Researcher: Protein C10 from Chironomini offers a helical surface where oily side chains lie among charged ones. An antibody Fv has to cover the first kind while accommodating the second.

The target sequence is: MSHSINLETTRSILIDILKAITLPENSKRINDAKSASGKETIKFFQNVFPIVMEIQMQVVTKYGFAGREGLVLYEQLVREFENTDQEIARLREQIRQNYLPPMSSGSSPDILI

The starting Fv is: VH: EVQLVESGGGLVQPGGSLRLSCAASGFTIIFYAMHWVRQAPGKGLEWVGWIALEIGFTDYADSVKGRFTISADTSKNTAYLQMNSLRAEDTAVYYCARAEKDDWYWGQGTLVTVSS VL: DIQMTQSPSSLSASVGDRVTITCRASQDIGSLLAWYQQKPGKAPKLLIYSDGSLGSGVPSRFSGSGSGTDFTLTISSLQPEDFATYYCQQLDSSPLTFGQGTKVEIK

Backbone model:
Amino acid sequence: MSHSINLETTRSILIDILKAITLPENSKRINDAKSASGKETIKFFQNVFPIVMEIQMQVVTKYGFAGREGLVLYEQLVREFENTDQEIARLREQIRQNYLPPMSSGSSPDILI
Amino acid sequence: EVQLVESGGGLVQPGGSLRLSCAASGFTIIFYAMHWVRQAPGKGLEWVGWIALEIGFTDYADSVKGRFTISADTSKNTAYLQMNSLRAEDTAVYYCARAEKDDWYWGQGTLVTVSS
Amino acid sequence: DIQMTQSPSSLSASVGDRVTITCRASQDIGSLLAWYQQKPGKAPKLLIYSDGSLGSGVPSRFSGSGSGTDFTLTISSLQPEDFATYYCQQLDSSPLTFGQGTKVEIK
């Protein structure tokens, strides 16, 4: 199945995700999960990350990317732009800041791309 | 269908190294915590470590810290366990598991034997 | 690290028996504990989620109870397929430690 989006649509989707994260209901969900997690990194990841992923899925569904499979396809397409567009990379990092732990207690992984 | 397939186990001498692979299909590892758990013959389960790829975190049990490294390759949808300075007590079946909170899906395991 | 102590380490029982296995955490873990069943040569299978609900395909004779430091797995009427080793796992903090296991054998 071929899905394609252009740079302008990709930027719009990322902005919509950031807007959705800042809605009062979603911001409250994220902050409550952060507070409940304390300092434990694995609990922070398990409590906060799924909420942000759910918000992302809700937004990208409006652009034809349904469910977890749709989010995976969307992310693959966005990564192509992220490598060549600094605005896309910046917007992606802003989204990630909502589920990064405030302090790391583990080691950085050796990630192969 | 969700699958996890561990590979790379075998016989290795003490002090040696081995890299295990955990190939995932039916889901994308970036959305989950991926764990390694081992079980020595006739013994119980021992948590080895985890990776949360999207946030760039790993952590390890004290028994393996400094000798084992967990990594992942998103393009192959595969997690890895690099084991260095192996000891006889590292002999075990090694499982990888996908975790979503307390919903753990396990692979079938791969045997590592550390013996002279 | 949170130590998880299971009791007993093994037991012998007959089909139809009520079986009780306990798990004690070295510190308060709230309700963040899961139970697994493992048969020889197989990967562990989730029995009971931390919210007390049963895993997929797990029969209703299995139940879990407890909070804080003391937890119990109960099999109300043991069946032939229930002879296995059972593990608890705490999910409160890293490392996510397991109990030592309880082997349930035919009497």

Modeller: Every structure and effect here comes from computation, and none is confirmed by experiment. Numbering is sequential along each chain. Binder residues carry VH or VL, and all others belong to the target.

Researcher: What's the binding verdict on VH L53V/G56L/F57E?

Modeller: Unfavorable, with weaker binding predicted. In the starting design, VH Leu53 rests on Ile111, VH Gly56 grazes the loop around Pro109, and VH Phe57 lies against Thr41. The candidate has no reliable pose, so its contacts are unknown and no single mutation can be blamed.

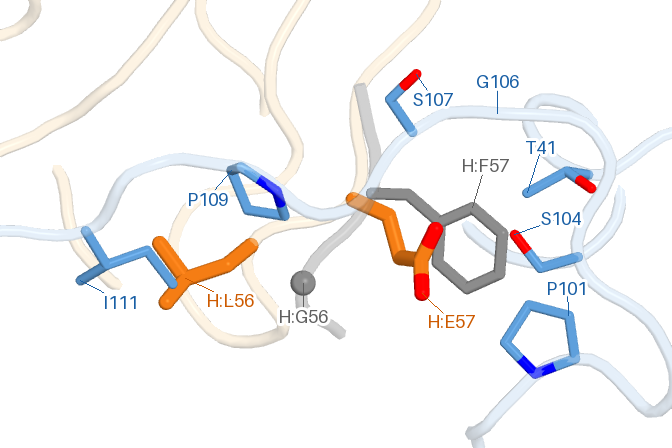
VH F57E and G56L laid onto the earlier pose near Thr41, Pro109 and Ile111, with old side chains gray, new ones orange and target residues blue. In every panel, a dashed line is a polar contact in that particular model; the text counts only contacts that most of the models share.

Researcher: What is the impact of VL L32D?

Modeller: Predicted binding strength increases. VL Leu32 has no steady partner, whereas the aspartate forms a salt bridge with Lys43, so an idle hydrophobic group gives way to a complementary charge. VH Lys101 also gains a backbone hydrogen bond to Gln46. This candidate becomes the incumbent.

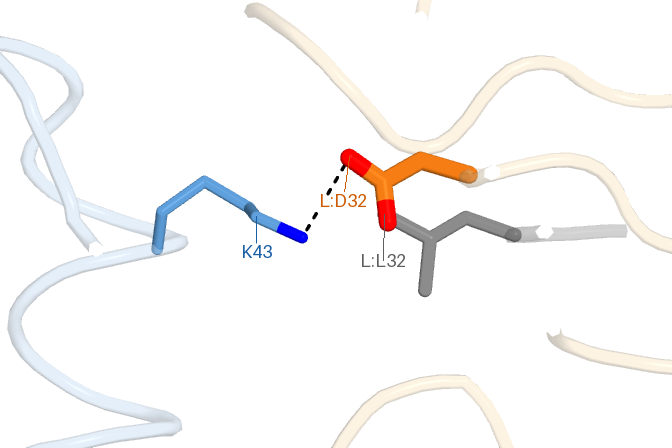
VL L32D beside target Lys43.

Researcher: Were the binder to carry VH L53T/I55F/A99G, how would it fare?

Modeller: Likely far worse than the incumbent. The pose shifts, and VH Thr53 loses the leucine's contact with Ile111. VH Phe55 keeps the isoleucine's contacts with Tyr99, Leu100 and Pro101 but trades Phe45 for Phe49 and Arg96. VH position 99 has no steady contact either way. The individual effects can't be separated here.

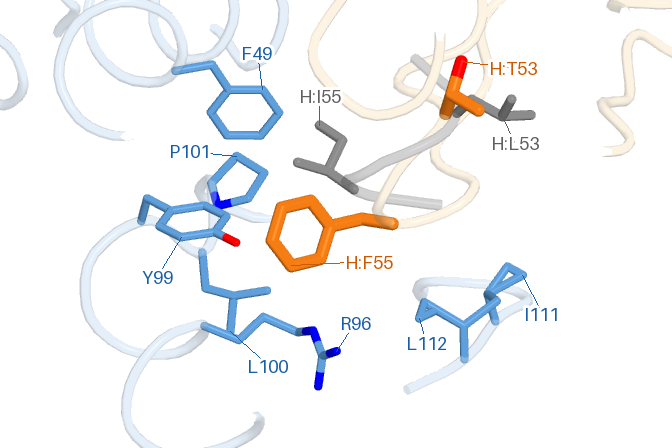
VH I55F and L53T with target Phe49, Arg96, Tyr99 and Ile111.

Researcher: Does VH I30G/I55F with VL S94L strengthen or weaken the complex?

Modeller: It is predicted to strengthen it, and all three mutations enter the incumbent. This time VH Phe55 settles among Phe44, Phe45, Val48, Phe49 and Tyr99, a largely aromatic pocket that should suit a ring. VL Leu94 meets Ile42, where the serine only brushed Glu40, and VH Gly30 gives up just faint contacts. Either new hydrophobic contact could contribute.

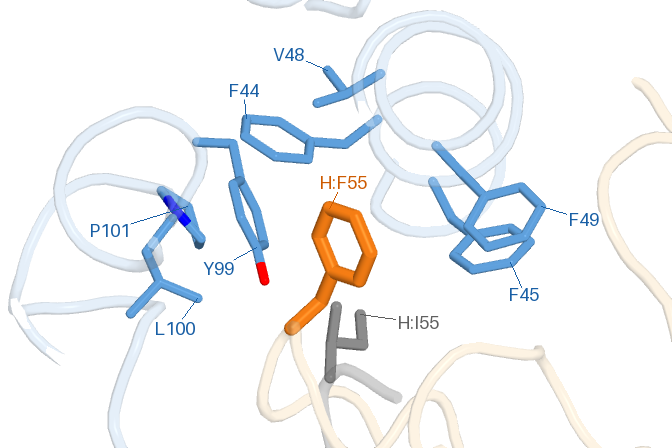
VH I55F among target Phe44, Phe45, Val48, Phe49 and Tyr99.

Researcher: Does the binder bind better with VL D92R?

Modeller: No, far worse by prediction. VL Asp92 only lightly touches Ile42 and Lys43 in the incumbent, but arginine puts a positive charge close to that lysine. Repulsion is the likely cost, and VH contacts with Tyr74 and Phe49 also rearrange.

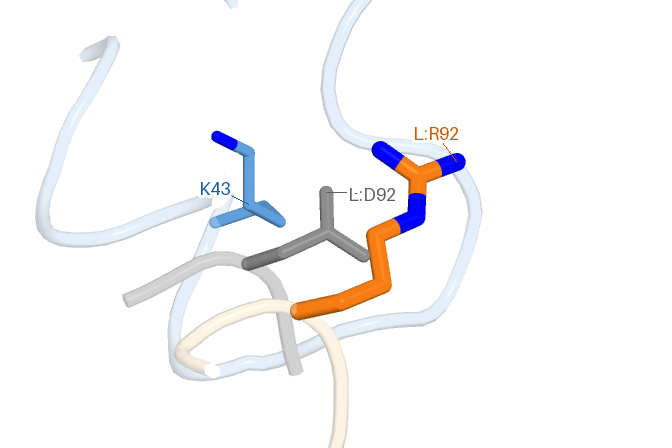
VL D92R beside target Lys43.

Researcher: What's the verdict on VH G26L/L53Y/F55E?

Modeller: Strongly unfavorable, with much weaker binding expected. VH Leu26 finds no steady partner, and VH Tyr53 exchanges Pro109 and Ile111 for Leu112. VH Glu55 stays by Phe45 and Phe49 but loses Phe44, Val48 and Tyr99. A carboxylate in such oily surroundings is a plausible culprit, though it isn't tested alone.

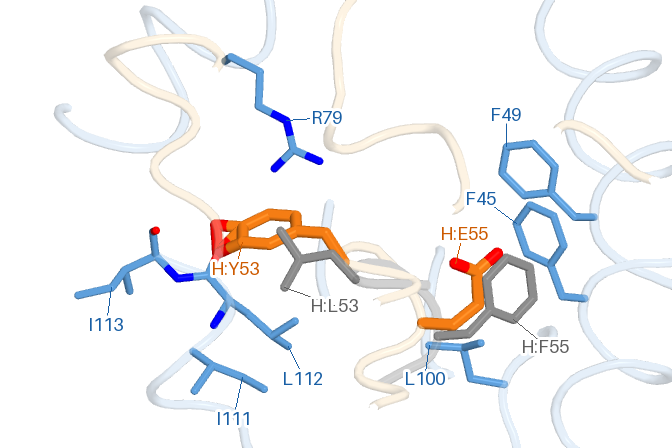
VH F55E and L53Y with target Phe45, Phe49, Leu100 and Leu112.

Researcher: How does VH A99G alone affect binding strength?

Modeller: It increases in the prediction, and the incumbent takes the glycine. The alanine only grazes Phe45, and glycine has no steady contact. Next door, VH Glu100 gives up its salt bridge with Arg68 and comes against Phe45, while VL Leu94 gains a backbone hydrogen bond to Glu40. Removing the methyl may give CDR-H3 the room or flexibility to settle.

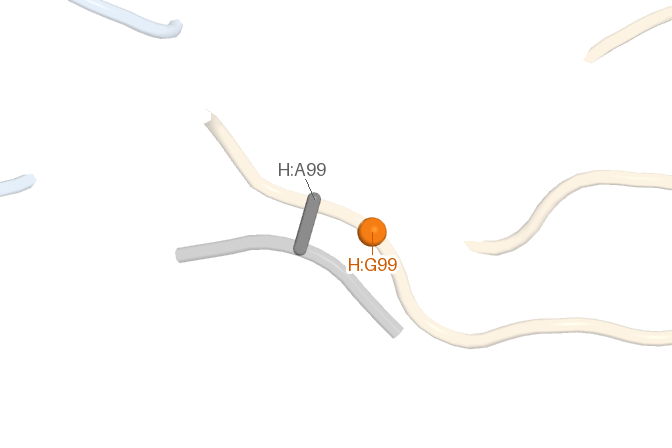
VH A99G, with no target residue close enough to be drawn.

Researcher: How would a candidate with VH K101Y and VL D32M/L94S fare?

Modeller: Likely far worse than the incumbent. VH Lys101 loses Gln46, VL Asp32 loses its salt bridge with Lys43, and VL Leu94 loses both Ile42 and Glu40. None of the replacements finds a steady partner, and the pose shifts. These neighboring anchors probably matter collectively, but their shares are unknown.

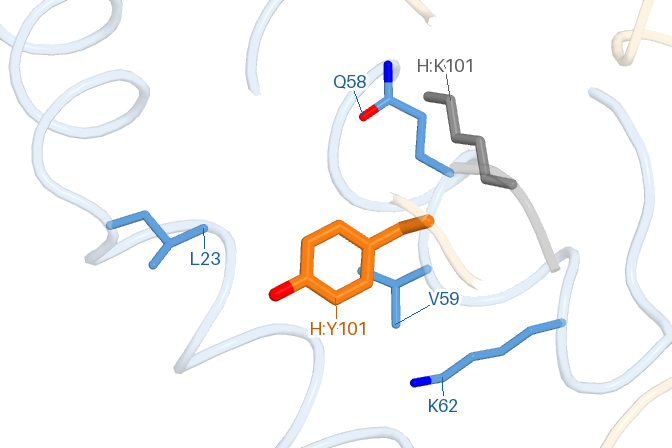
VH K101Y, with the old binder laid onto the new pose, near target Leu23, Gln58, Val59 and Lys62.

Researcher: Does VH F55L strengthen or weaken the complex?

Modeller: It weakens it greatly in the model. Leucine still reaches Phe44, Phe45, Phe49 and Tyr99, and adds Leu100, but misses Val48. VH Tyr32 also parts from Phe49. Hydrophobicity alone seems insufficient here, perhaps because a branched side chain can't fill the space as a flat ring does.

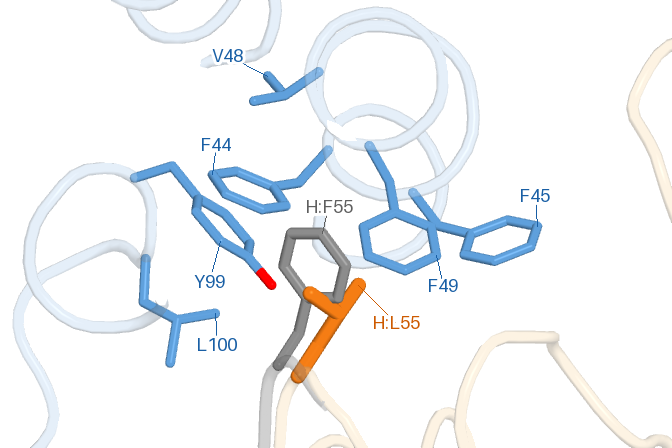
VH F55L among target Phe44, Phe45, Val48, Phe49, Tyr99 and Leu100.

Researcher: Is binding better with VH A33L?

Modeller: No, it is predicted to be much worse. Both side chains touch Phe45, so the extra bulk wins no new partner. Meanwhile VH Glu54 loses its salt bridge with Arg96 and its packing against Tyr99, and VH Tyr32 loses Phe49. I infer that leucine crowds a tight spot and displaces its neighbors.

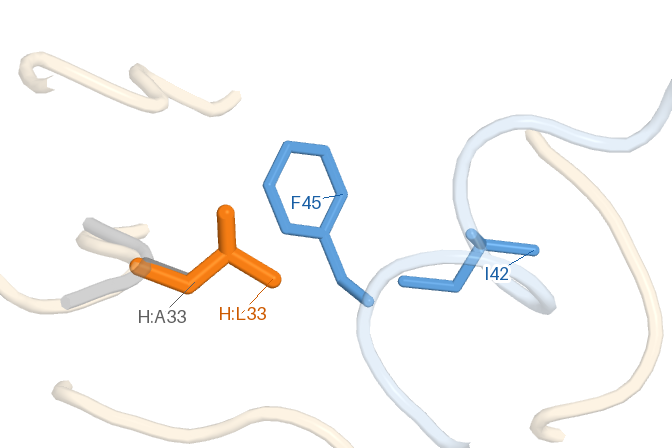
VH A33L beside target Ile42 and Phe45.

Researcher: What's the verdict on VH E54D with VL S93T/L94M?

Modeller: Indifferent, with no real change predicted, so the incumbent stays. VH Asp54 preserves the salt bridges with Arg92 and Arg96 and the hydrogen bond to Tyr99. VL Thr93 still touches Glu40, and VL Met94 keeps the leucine's contacts with Glu40 and Ile42. Each replacement offers much the same chemistry, which probably explains the tolerance.

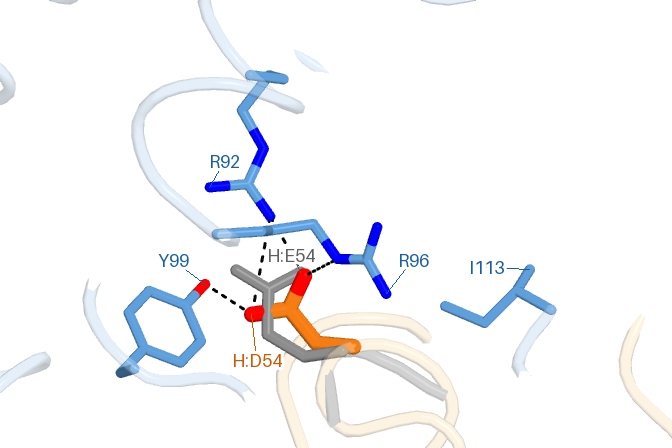
VH E54D with target Arg92, Arg96 and Tyr99.

Researcher: What is the impact of VH F57Y?

Modeller: Computed binding strength decreases. The phenylalanine lies against Thr41, Phe44, Phe45 and Pro101. Tyrosine lets go of Phe45, and VL Leu94 loses its hydrogen bond to Glu40. Accommodating the hydroxyl may draw the ring out of its best position.

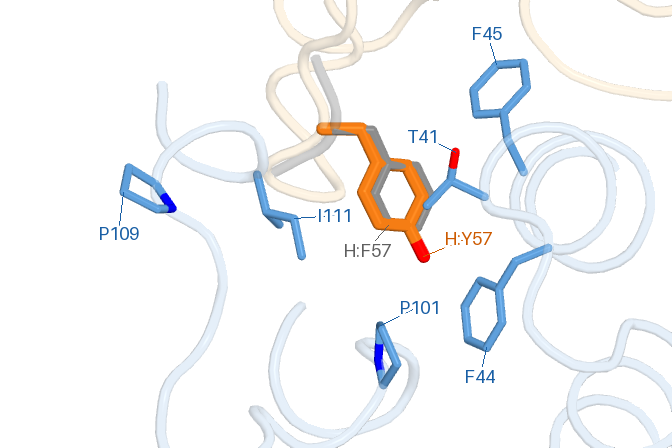
VH F57Y among target Thr41, Phe44, Phe45 and Pro101.

Researcher: Were the binder to carry only VH L53T, how would it fare?

Modeller: Likely on par with the incumbent, which stays. By now the leucine merely brushes Ile111, so little is lost when threonine makes no steady contact. Notice that this candidate contains all of VH L53T/I55F/A99G, which fared so poorly earlier. The binder now also has VH Gly30 and VL Leu94, suggesting that the effect of those mutations depends on their background.

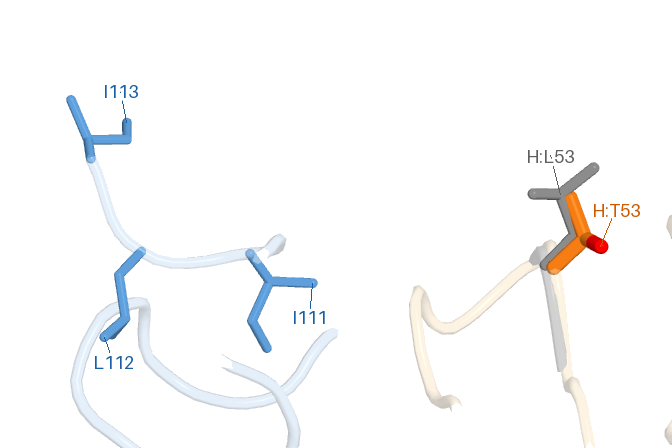
VH L53T near target Ile111, Leu112 and Ile113.

Researcher: Does VH F55M strengthen or weaken the complex?

Modeller: The prediction is a large weakening. Methionine keeps Phe44, Phe45, Phe49 and Tyr99 but, like leucine, misses Val48. VH Thr28 loses Glu75 and Arg79, and VH Glu54 comes near the like charge of Glu75. A flexible chain apparently can't seat the binder as the rigid ring does.

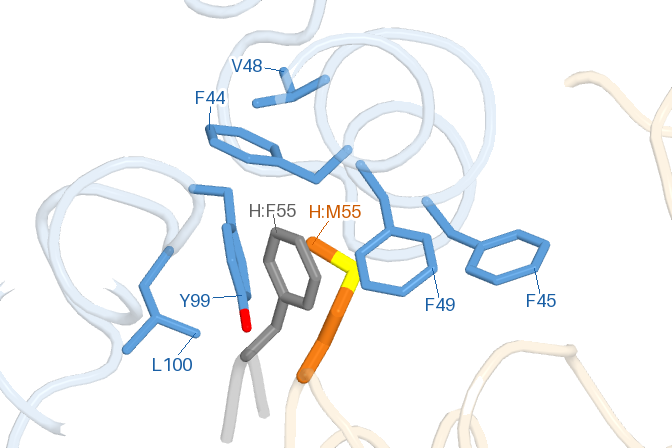
VH F55M among target Phe44, Phe45, Val48, Phe49 and Tyr99.

Researcher: Does the binder bind better with VH L53P/F57Y and VL D32M?

Modeller: No, it is expected to bind far worse, and the pose shifts. VH Pro53 grazes Ile111 as leucine does. VH Tyr57 hydrogen-bonds to the Pro101 backbone but leaves Phe44 and Phe45, and VL Met32 trades the Lys43 salt bridge for a faint touch on Gln46. The tyrosine is unfavorable alone, and the lost charge pair probably adds to that.

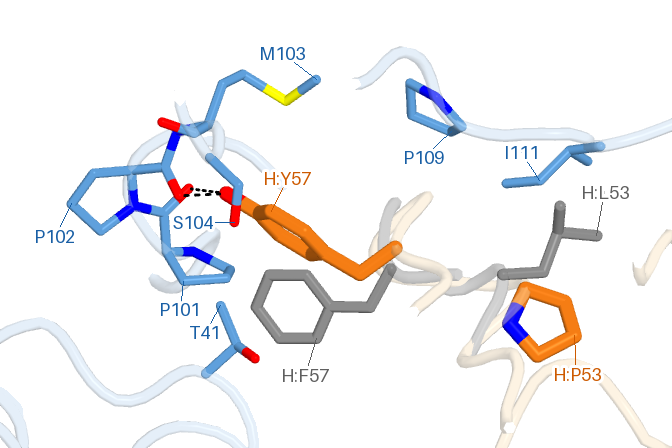
VH F57Y and L53P with target Thr41, Pro101, Met103 and Ile111.

Researcher: What's the verdict on VH F31N?

Modeller: Very unfavorable, with much weaker binding predicted. The phenylalanine spreads over Tyr74, Glu75, Val78 and Arg92, whereas asparagine only skims Phe49, Glu75 and Arg92. VH Thr28 and VH Asn77 also lose their packing against Arg79. A small polar group probably can't replace that broad nonpolar face.

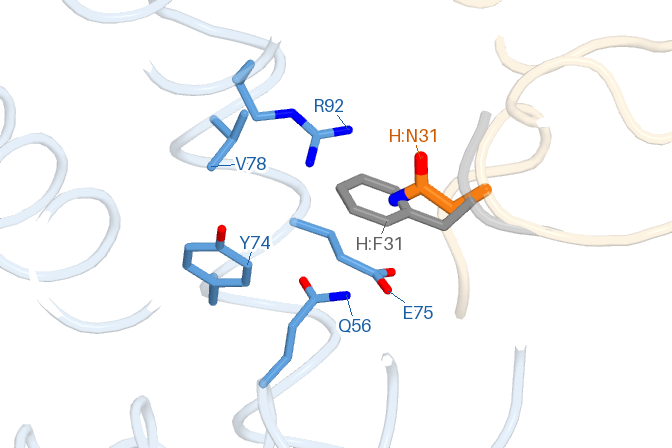
VH F31N near target Tyr74, Glu75, Val78 and Arg92.

Researcher: Which design comes out best overall?

Modeller: The incumbent carrying VH I30G/I55F/A99G and VL L32D/S94L. It is predicted to bind far better than the start, and its modelled interface is confident.

Its sequence is: VH: EVQLVESGGGLVQPGGSLRLSCAASGFTIGFYAMHWVRQAPGKGLEWVGWIALEFGFTDYADSVKGRFTISADTSKNTAYLQMNSLRAEDTAVYYCARGEKDDWYWGQGTLVTVSS VL: DIQMTQSPSSLSASVGDRVTITCRASQDIGSDLAWYQQKPGKAPKLLIYSDGSLGSGVPSRFSGSGSGTDFTLTISSLQPEDFATYYCQQLDSLPLTFGQGTKVEIK

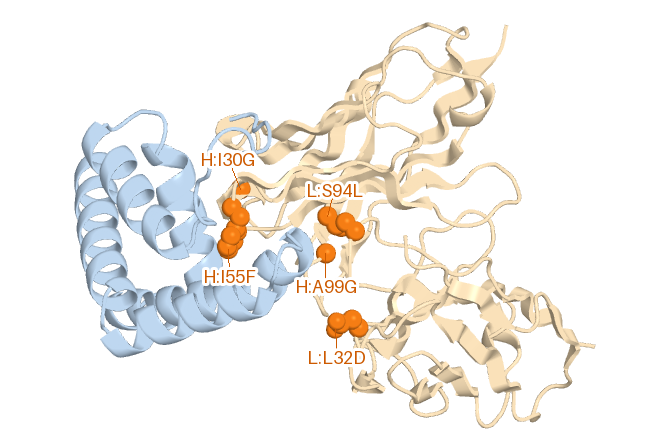
The whole final complex, with the target pale blue, the binder pale orange and side chains that differ from the start as orange spheres.

Researcher: What does this target want from a binder?

Modeller: The predictions favor an aromatic core with matched charges around it. VH Phe55 fills the pocket formed by Phe44, Phe45, Val48, Phe49 and Tyr99, VH Phe57 sits alongside, and VH Phe31 covers Tyr74 and Val78. VH Trp50 and VH Tyr32 also contribute contacts, though neither is varied. Small residues are favored near Phe45, with alanine at VH 33 and glycine at VH 99.

Around that core, the models favor acids at VL 32 and VL 92 facing Lys43, either acid at VH 54 facing Arg92 and Arg96, and leucine or methionine at VL 94 against Ile42. VH 53 tolerates threonine. They disfavor positive charge beside Lys43, extra bulk at VH 33, a hydroxyl on the VH 57 ring, and giving up the rings at VH 31 or VH 55.